Biochemist: The target is a UrcA family protein from Rhizobiales bacterium UBA3134: MLVMCLPSVALADREKADMCAVSLQADAKRIYEEVVPSVAASTNIKRIARRQAKLLARAGKIDSANAVASTLQARTCLRLARPGR

The starting design is an antibody Fv: VH: DVQLQESGPSLVKPSQTLSLTCSVTGDSISRHAWSWIRKFPGNRLEYMGYVNYEGETYYNPSLKSRISITRDTSKNQYYLDLNSVTTEDTATYYCANGRLDYWGQGTLVTVSA VL: DIVLTQSPATLSVTPGNSVSLSCRASQSVRKYLHWYQQKSHESPRLLIKYANELESGIPSRFSGSGSGTDFTLSINSVETEDFGMYFCQQDKDDPYTFGGGTKLEIK

Folding the sequences together gives this model.
């Protein structure tokens, strides 16, 4: 009936994670955007988030002084993007 | 808050090296990445490169090996050197942080014989 | 390099009216698209980051939308202080690139 206007249930985990990310500060949001495409295939979100944050900081795309805090903030939202969550 | 200010000559002759200084106040340059951007006549912006918190550099391939970005952490300054300039290098030059959310006021450099 | 194509090149508007500015990327930049304003004799000013996030201190009449290759900056009820140049910028891939700009001018 009105189903064509609603997202599928399979997209809800990613949509919930994206909604969480709206509240992130810019650097944390950057880490989230870099990592979220890889979340479904990864068993260790913590590790890939740290690696991407380091690469981003070395490229000047995030502030290196806040990289650890920004990574932790991004991980809160990234965990919501796992399949079946 | 962080402030950036460009300084250097406003006129450079062809084949010479264009050298600019960015003076940073409000934070230590050793903690962040710092960029150079230029705006040509006609409003085209070009990202030139950065130096990061470890002293590593990235340069836009369009500038090939003509560009050098260096820093002096004791003076809280970083620098642009652009070699072998031509009239096509006439532009307003800006310094900015790595995220491009803090910019200097810009300095016009004219390359003319 | 990722090419950003802005349209229109010039947009004439009477204060109080609303406008939309377009930026199209030659390949997906996902949400790594940012909008800047530059008034005469000033440096660029960040307005919108990550396609749709309003920068602190920017009036709420500015908004951004889009992802991938098609992006829009909207200004609801243009004010006289809004006239000037608007640029989109991507930092998905190196080198960062800018659009050619849209000039917003008084009609």
């Amino acid at each position: 009936m009105l189903v064509m206007c609603l997202p599928s249930v399979a997209l809800a985990d990613r949509e919930k994670a994206d909604m969480c990310a709206v509240s992130l500060q810019a650097d944390a949001k950057r880490i989230y955007e870099e990592v979220v495409p890889s979340v479904a295939a990864s068993t260790n979100i913590k590790r890939i988030a740290r690696r991407q944050a380091k690469l981003l900081a070395r490229a000047g795309k995030i502030d290196s002084a806040n990289a650890v805090a920004s990574t932790l903030q991004a991980r809160t939202c990234l965990r919501l993007a796992r399949p079946g969550r | 808050d962080v402030q950036l200010q460009e300084s250097g000559p406003s006129l450079v002759k062809p084949s010479q090296t264009l050298s600019l200084t960015c003076s940073v106040t409000g934070d230590s340059i050793s903690r962040h990445a710092w960029s150079w951007i230029r705006k040509f006549p006609g409003n085209r912006l070009e990202y030139m490169g950065y130096v990061n918190y470890e002293g590593e550099t990235y340069y836009n391939p369009s500038l090939k090996s003509r560009i050098s970005i260096t820093r002096d952490t004791s003076k809280n300054q970083y620098y642009l050197d652009l070699n072998s300039v031509t009239t096509e290098d006439t532009a307003t030059y800006y310094c900015a942080n790595g995220r491009l959310d803090y910019w200097g006021q810009g300095t016009l450099v004219t390359v003319s014989a | 390099d990722i090419v950003l194509t802005q349209s229109p090149a010039t947009l004439s508007v009477t204060p109080g009216n609303s406008v939309s500015l377009s930026c199209r990327a030659s390949q997906s930049v996902r949400k790594y698209l940012h909008w800047y304003q530059q008034k005469s004799h000033e440096s660029p000013r960040l307005l919108i980051k990550y396609a749709n996030e309003l920068e602190s201190g920017i009036p709420s009449r500015f908004s951004g939308s889009g992802s991938g290759t098609d992006f829009t900056l909207s200004i609801n009820s243009v004010e006289t202080e809004d006239f000037g140049m608007y640029f989109c910028q991507q930092d998905k891939d190196d080198p960062y690139t800018f659009g050619g700009g849209t000039k917003l001018e008084i009609k």

How does it sit?

Structural biologist: The heavy chain (HC) mainly covers target Ala57 to Ser64, where a helix runs into a loop. The light chain (LC) lies along the helix bearing Ala26 to Glu34 and also reaches target Lys61. Numbering is sequential along each chain. All structures and outcomes here are computed from a model of the interface, with nothing measured.

Biochemist: What does HC G98A do?

Structural biologist: It is a large predicted loss. This CDR-H3 glycine only grazes target Gly60, and with alanine the complex cannot be placed reliably. There may be no room for a methyl group, or the loop may need a backbone shape that favors glycine. The starting design remains our baseline.

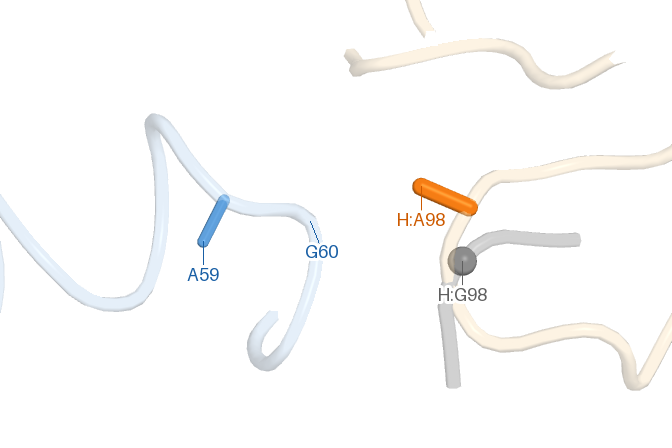
HC G98A near target Ala59 and Gly60, with the old side chain gray, the new one orange and target residues blue. Only one of the repeated predictions is pictured each time, with dashes for its possible hydrogen bonds; only those that persist from model to model count as bonds in the text.

Biochemist: And LC Y32F?

Structural biologist: That mutant comes out ahead in the prediction and becomes the baseline. In CDR-L1, tyrosine packs against target Arg30 and Glu33 and hydrogen-bonds to Glu34. Phenylalanine gives up the bond but rests against all three. Long charged side chains have hydrocarbon stems, which the ring apparently uses well without a hydroxyl.

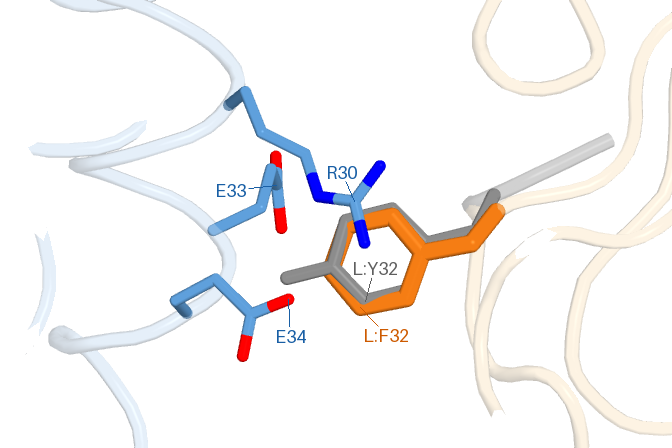
LC Y32F with target Arg30, Glu33 and Glu34.

Biochemist: What about HC Y50R?

Structural biologist: The prediction is about level, so tyrosine stays. Both residues lean on target Ala59 from CDR-H2. Arginine adds a hydrogen bond to its backbone, and LC Lys92 gains a backbone hydrogen bond to target Lys61. Those bonds may merely repay the cost of taking polar groups out of water.

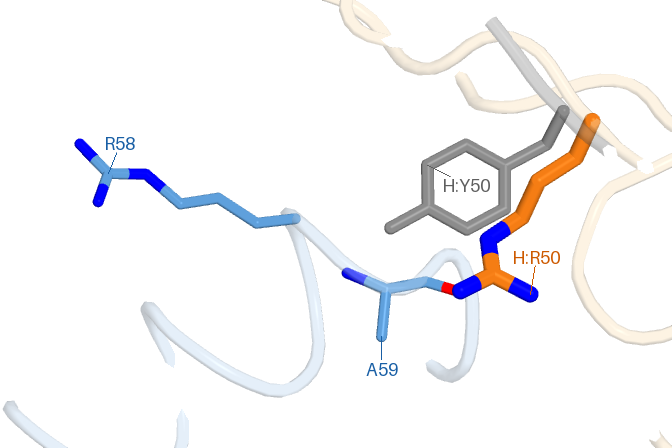
HC Y50R beside target Arg58 and Ala59.

Biochemist: How does LC K31L/D91G fare?

Structural biologist: It comes out behind in the prediction and is dropped. Leucine in CDR-L1 packs against target Glu33, which lysine only brushed. In CDR-L3, glycine keeps the backbone hydrogen bond to target Arg30 but loses aspartate's salt bridge to it and the backbone bond to Lys61. LC Asp94 picks up a salt bridge with Lys61. Losing Asp91 is the likelier cause, though neither mutation is isolated.

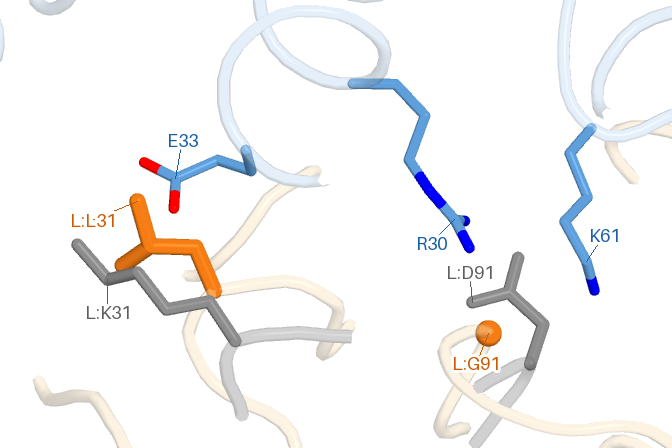
LC K31L/D91G with target Arg30, Glu33 and Lys61.

Biochemist: Suppose we combine HC Y53W/LC F32L?

Structural biologist: The pair gives a predicted loss, and the baseline holds. Tryptophan in CDR-H2 meets target Ala57, Arg58 and Ser64, just as tyrosine does. Leucine keeps the packing on target Arg30 and Glu33 but loses Glu34, and HC His32 loses its hydrogen bond to target Asp63. Either the bulkier ring or the reduced helix contact could be responsible.

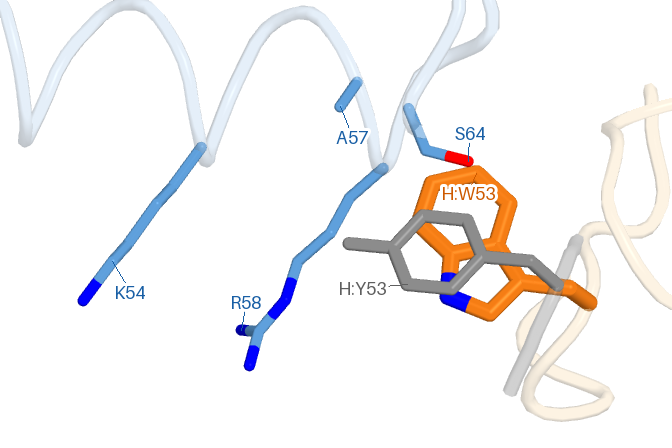
HC Y53W among target Lys54, Ala57, Arg58 and Ser64.

Biochemist: What happens with HC R31K?

Structural biologist: There is no real predicted change, and arginine stays. This CDR-H1 position hydrogen-bonds to target Ser64 through its backbone, which lysine supplies equally well.

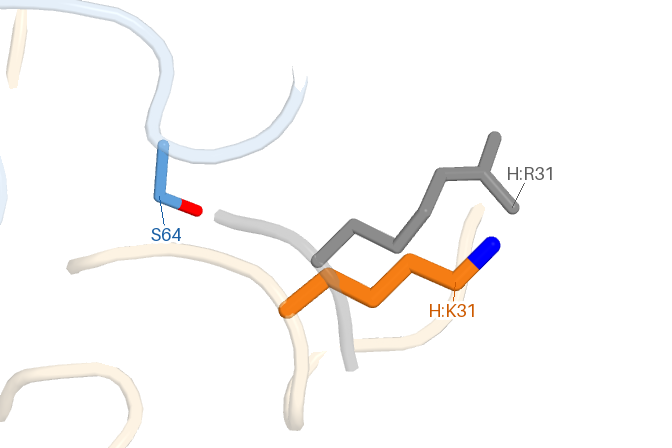
HC R31K next to target Ser64.

Biochemist: And the charge reversal HC E56K?

Structural biologist: It ties with the baseline in the prediction and isn't kept. The CDR-H2 glutamate forms a salt bridge with target Arg58, whereas lysine finds no lasting partner. HC Glu54, which also pairs with Arg58, now packs against it, perhaps making the second acid dispensable.

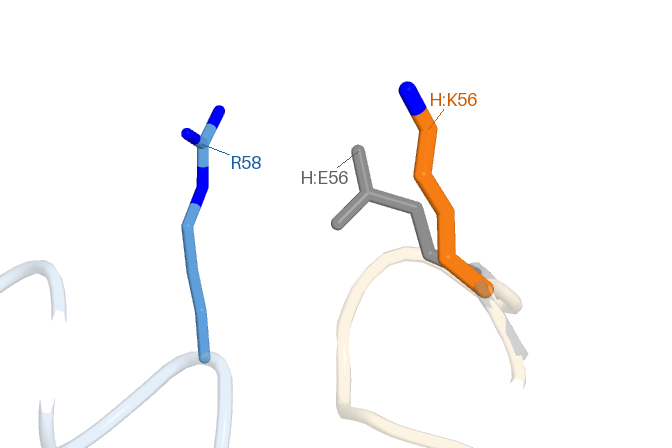
HC E56K near target Arg58.

Biochemist: What does HC H32R give?

Structural biologist: Neither a predicted gain nor a loss, so histidine remains. Its hydrogen bond from CDR-H1 to target Asp63 becomes a salt bridge with arginine. A polar partner seems sufficient for that aspartate, with no need for a full charge.

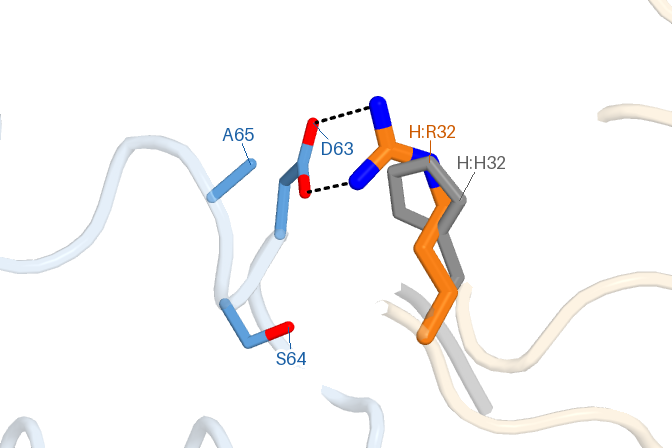
HC H32R with target Asp63, Ser64 and Ala65.

Biochemist: How about HC Y53H/LC E53D?

Structural biologist: This is a predicted gain, and both mutations enter the baseline. Histidine retains tyrosine's packing against target Ala57, Arg58 and Ser64, while aspartate in CDR-L2 retains glutamate's salt bridge with target Lys29. Smaller side chains might fit more comfortably, but the unchanged contacts don't explain the gain, and neither mutation can be credited alone.

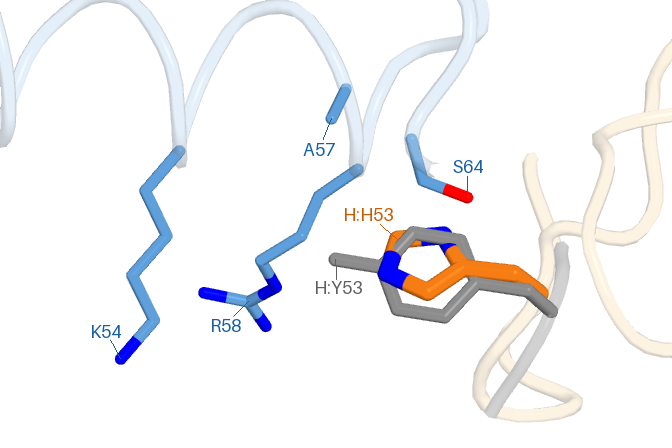
HC Y53H among target Lys54, Ala57, Arg58 and Ser64.

Biochemist: What follows from LC D94S?

Structural biologist: The mutant comes out far behind in the prediction and is discarded. It has no dependable docked arrangement, although this CDR-L3 aspartate makes no stable target contact in the baseline. The contacts therefore offer no explanation. The acid might shape its loop or attract target Lys61, its partner in the K31L/D91G mutant.

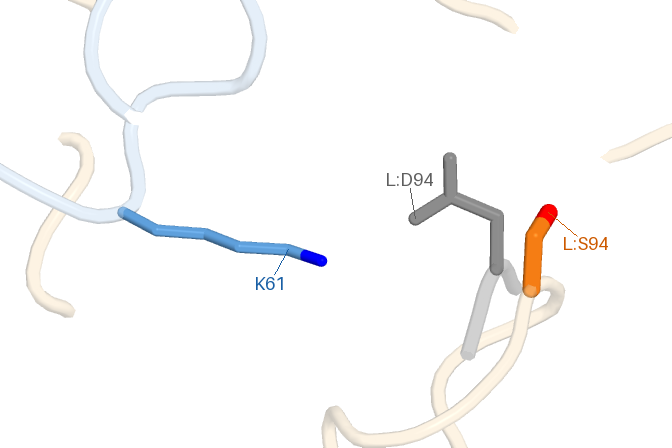
LC D94S near target Lys61, overlaid on the baseline's pose.

Biochemist: And LC Y96R?

Structural biologist: Arginine comes out ahead in the prediction and is carried forward. In this baseline the CDR-L3 tyrosine hydrogen-bonds to the backbone of target Ala59 and packs against Lys61. Arginine does both, and HC Tyr50 gains packing on target Arg58. Exposed carbonyls at the end of a helix often welcome a positive group, which could be the advantage here.

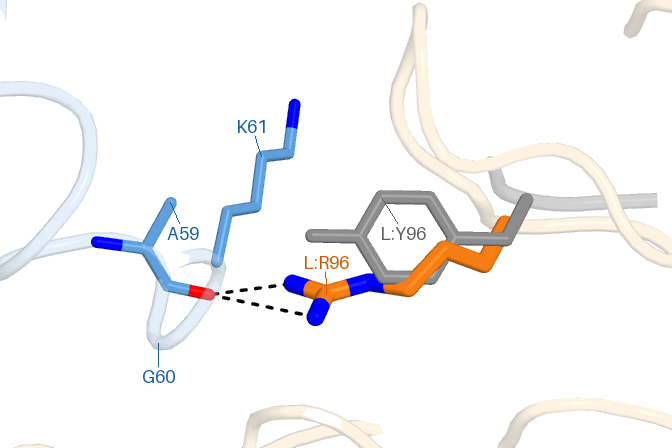
LC Y96R with target Ala59, Gly60 and Lys61.

Biochemist: What does LC F32L do by itself?

Structural biologist: It brings a large predicted loss, so phenylalanine stays. The ring spans target Arg30, Glu33 and Glu34, but with leucine the model finds no convincing placement for the antibody. A broad, flat face seems to matter more than hydrophobicity alone. That also makes leucine a suspect in the earlier double mutant, although the baseline differed.

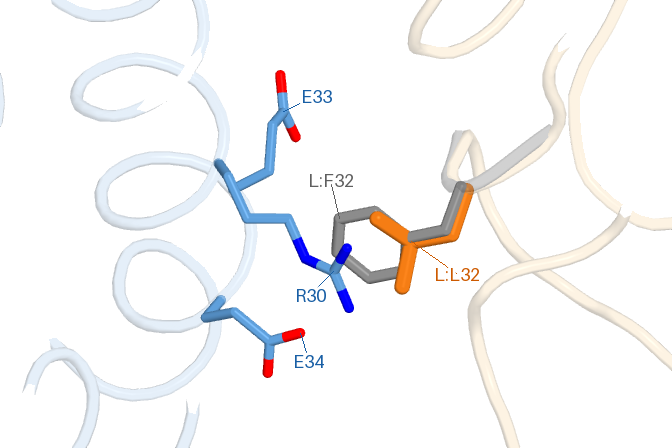
LC F32L with target Arg30, Glu33 and Glu34, overlaid on the baseline's pose.

Biochemist: Where does LC Y50Q land?

Structural biologist: Roughly even in the prediction, leaving the baseline as it is. The CDR-L2 tyrosine lies against target Ala26, Lys29 and Arg30. Glutamine packs only against Arg30 but hydrogen-bonds to the Ala26 backbone, apparently a fair exchange.

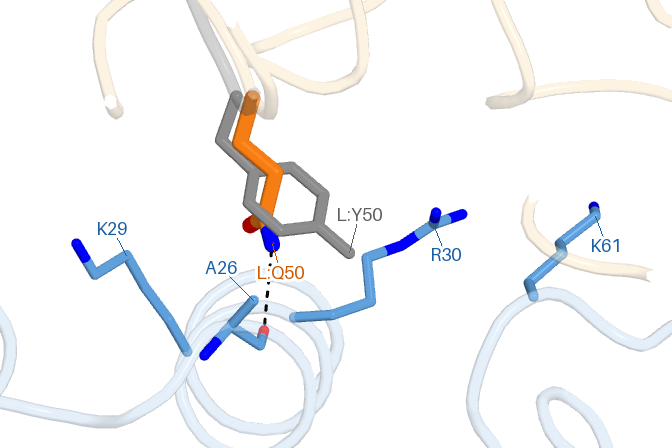
LC Y50Q with target Ala26, Lys29, Arg30 and Lys61.

Biochemist: What about LC R30E?

Structural biologist: The predicted difference is negligible, and we keep arginine. From CDR-L1 it hydrogen-bonds to the backbone of target Glu33 and rests on Pro37, while glutamate just skims Glu33. These contacts at the edge of the site probably contribute little.

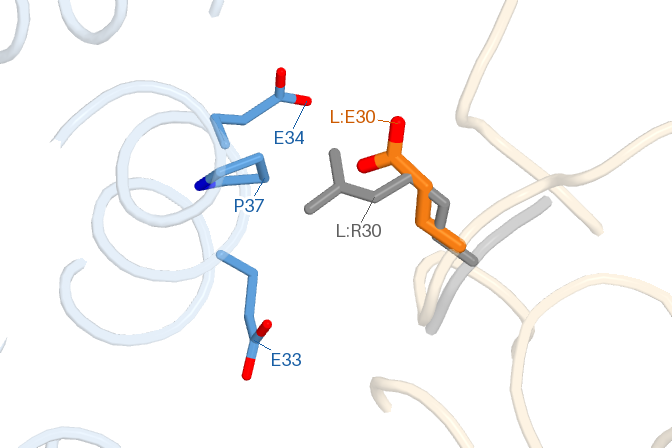
LC R30E near target Glu33, Glu34 and Pro37.

Biochemist: And HC R99Q?

Structural biologist: It is a draw in the prediction and isn't adopted. In CDR-H3, arginine packs against target Asp27 and forms a salt bridge with it, whereas glutamine makes a hydrogen bond there. Both pack against target Lys61 and Ile62 and bond backbone to backbone with Gly60. LC Arg30 also loses contact with target Pro37, and LC Lys49 with Ala26. The shared hold on the loop may count for more than the charge.

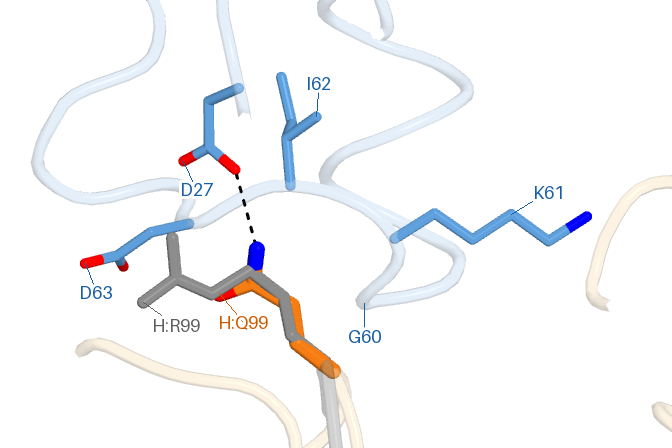
HC R99Q with target Asp27, Gly60, Lys61, Ile62 and Asp63.

Biochemist: Which design is best overall?

Structural biologist: The one carrying HC Y53H and LC Y32F/E53D/Y96R. It comes out far ahead of the start in the prediction, with a confidently modelled interface. Its sequence is: VH: DVQLQESGPSLVKPSQTLSLTCSVTGDSISRHAWSWIRKFPGNRLEYMGYVNHEGETYYNPSLKSRISITRDTSKNQYYLDLNSVTTEDTATYYCANGRLDYWGQGTLVTVSA VL: DIVLTQSPATLSVTPGNSVSLSCRASQSVRKFLHWYQQKSHESPRLLIKYANDLESGIPSRFSGSGSGTDFTLSINSVETEDFGMYFCQQDKDDPRTFGGGTKLEIK

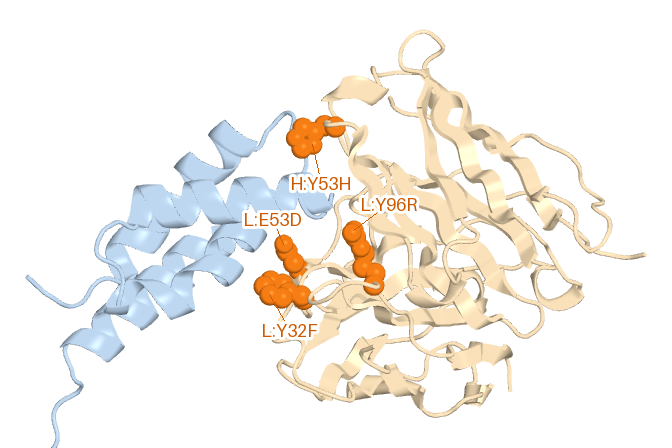
The whole final complex, with the target pale blue, the binder pale orange and side chains that differ from the start as orange spheres.

Biochemist: So what does this target want from a binder?

Structural biologist: On the helix, the predictions favor an aromatic ring at LC 32, preferably phenylalanine, across target Arg30, Glu33 and Glu34. They also favor keeping the acidic LC Asp91 against target Arg30, though that evidence comes from a double mutant. LC Asp53 facing target Lys29 and the compact HC His53 against Ala57, Arg58 and Ser64 are supported only as a pair.

Around the target's loop, they favor arginine at LC 96, reaching the Ala59 backbone and Lys61. HC 99 holds Gly60 to Ile62 with either arginine or glutamine, HC 32 offers a polar partner to Asp63, and HC Asn52 and Glu54, neither of them varied, engage Arg58. Each substitution tried at HC 31, 50 and 56 and LC 30 and 50 is tolerated, and extra hydrogen bonds or salt bridges don't guarantee a predicted gain.

The predictions argue most strongly against leucine at LC 32 and against replacing HC Gly98 or LC Asp94, two residues that seem to matter despite little direct contact with the target.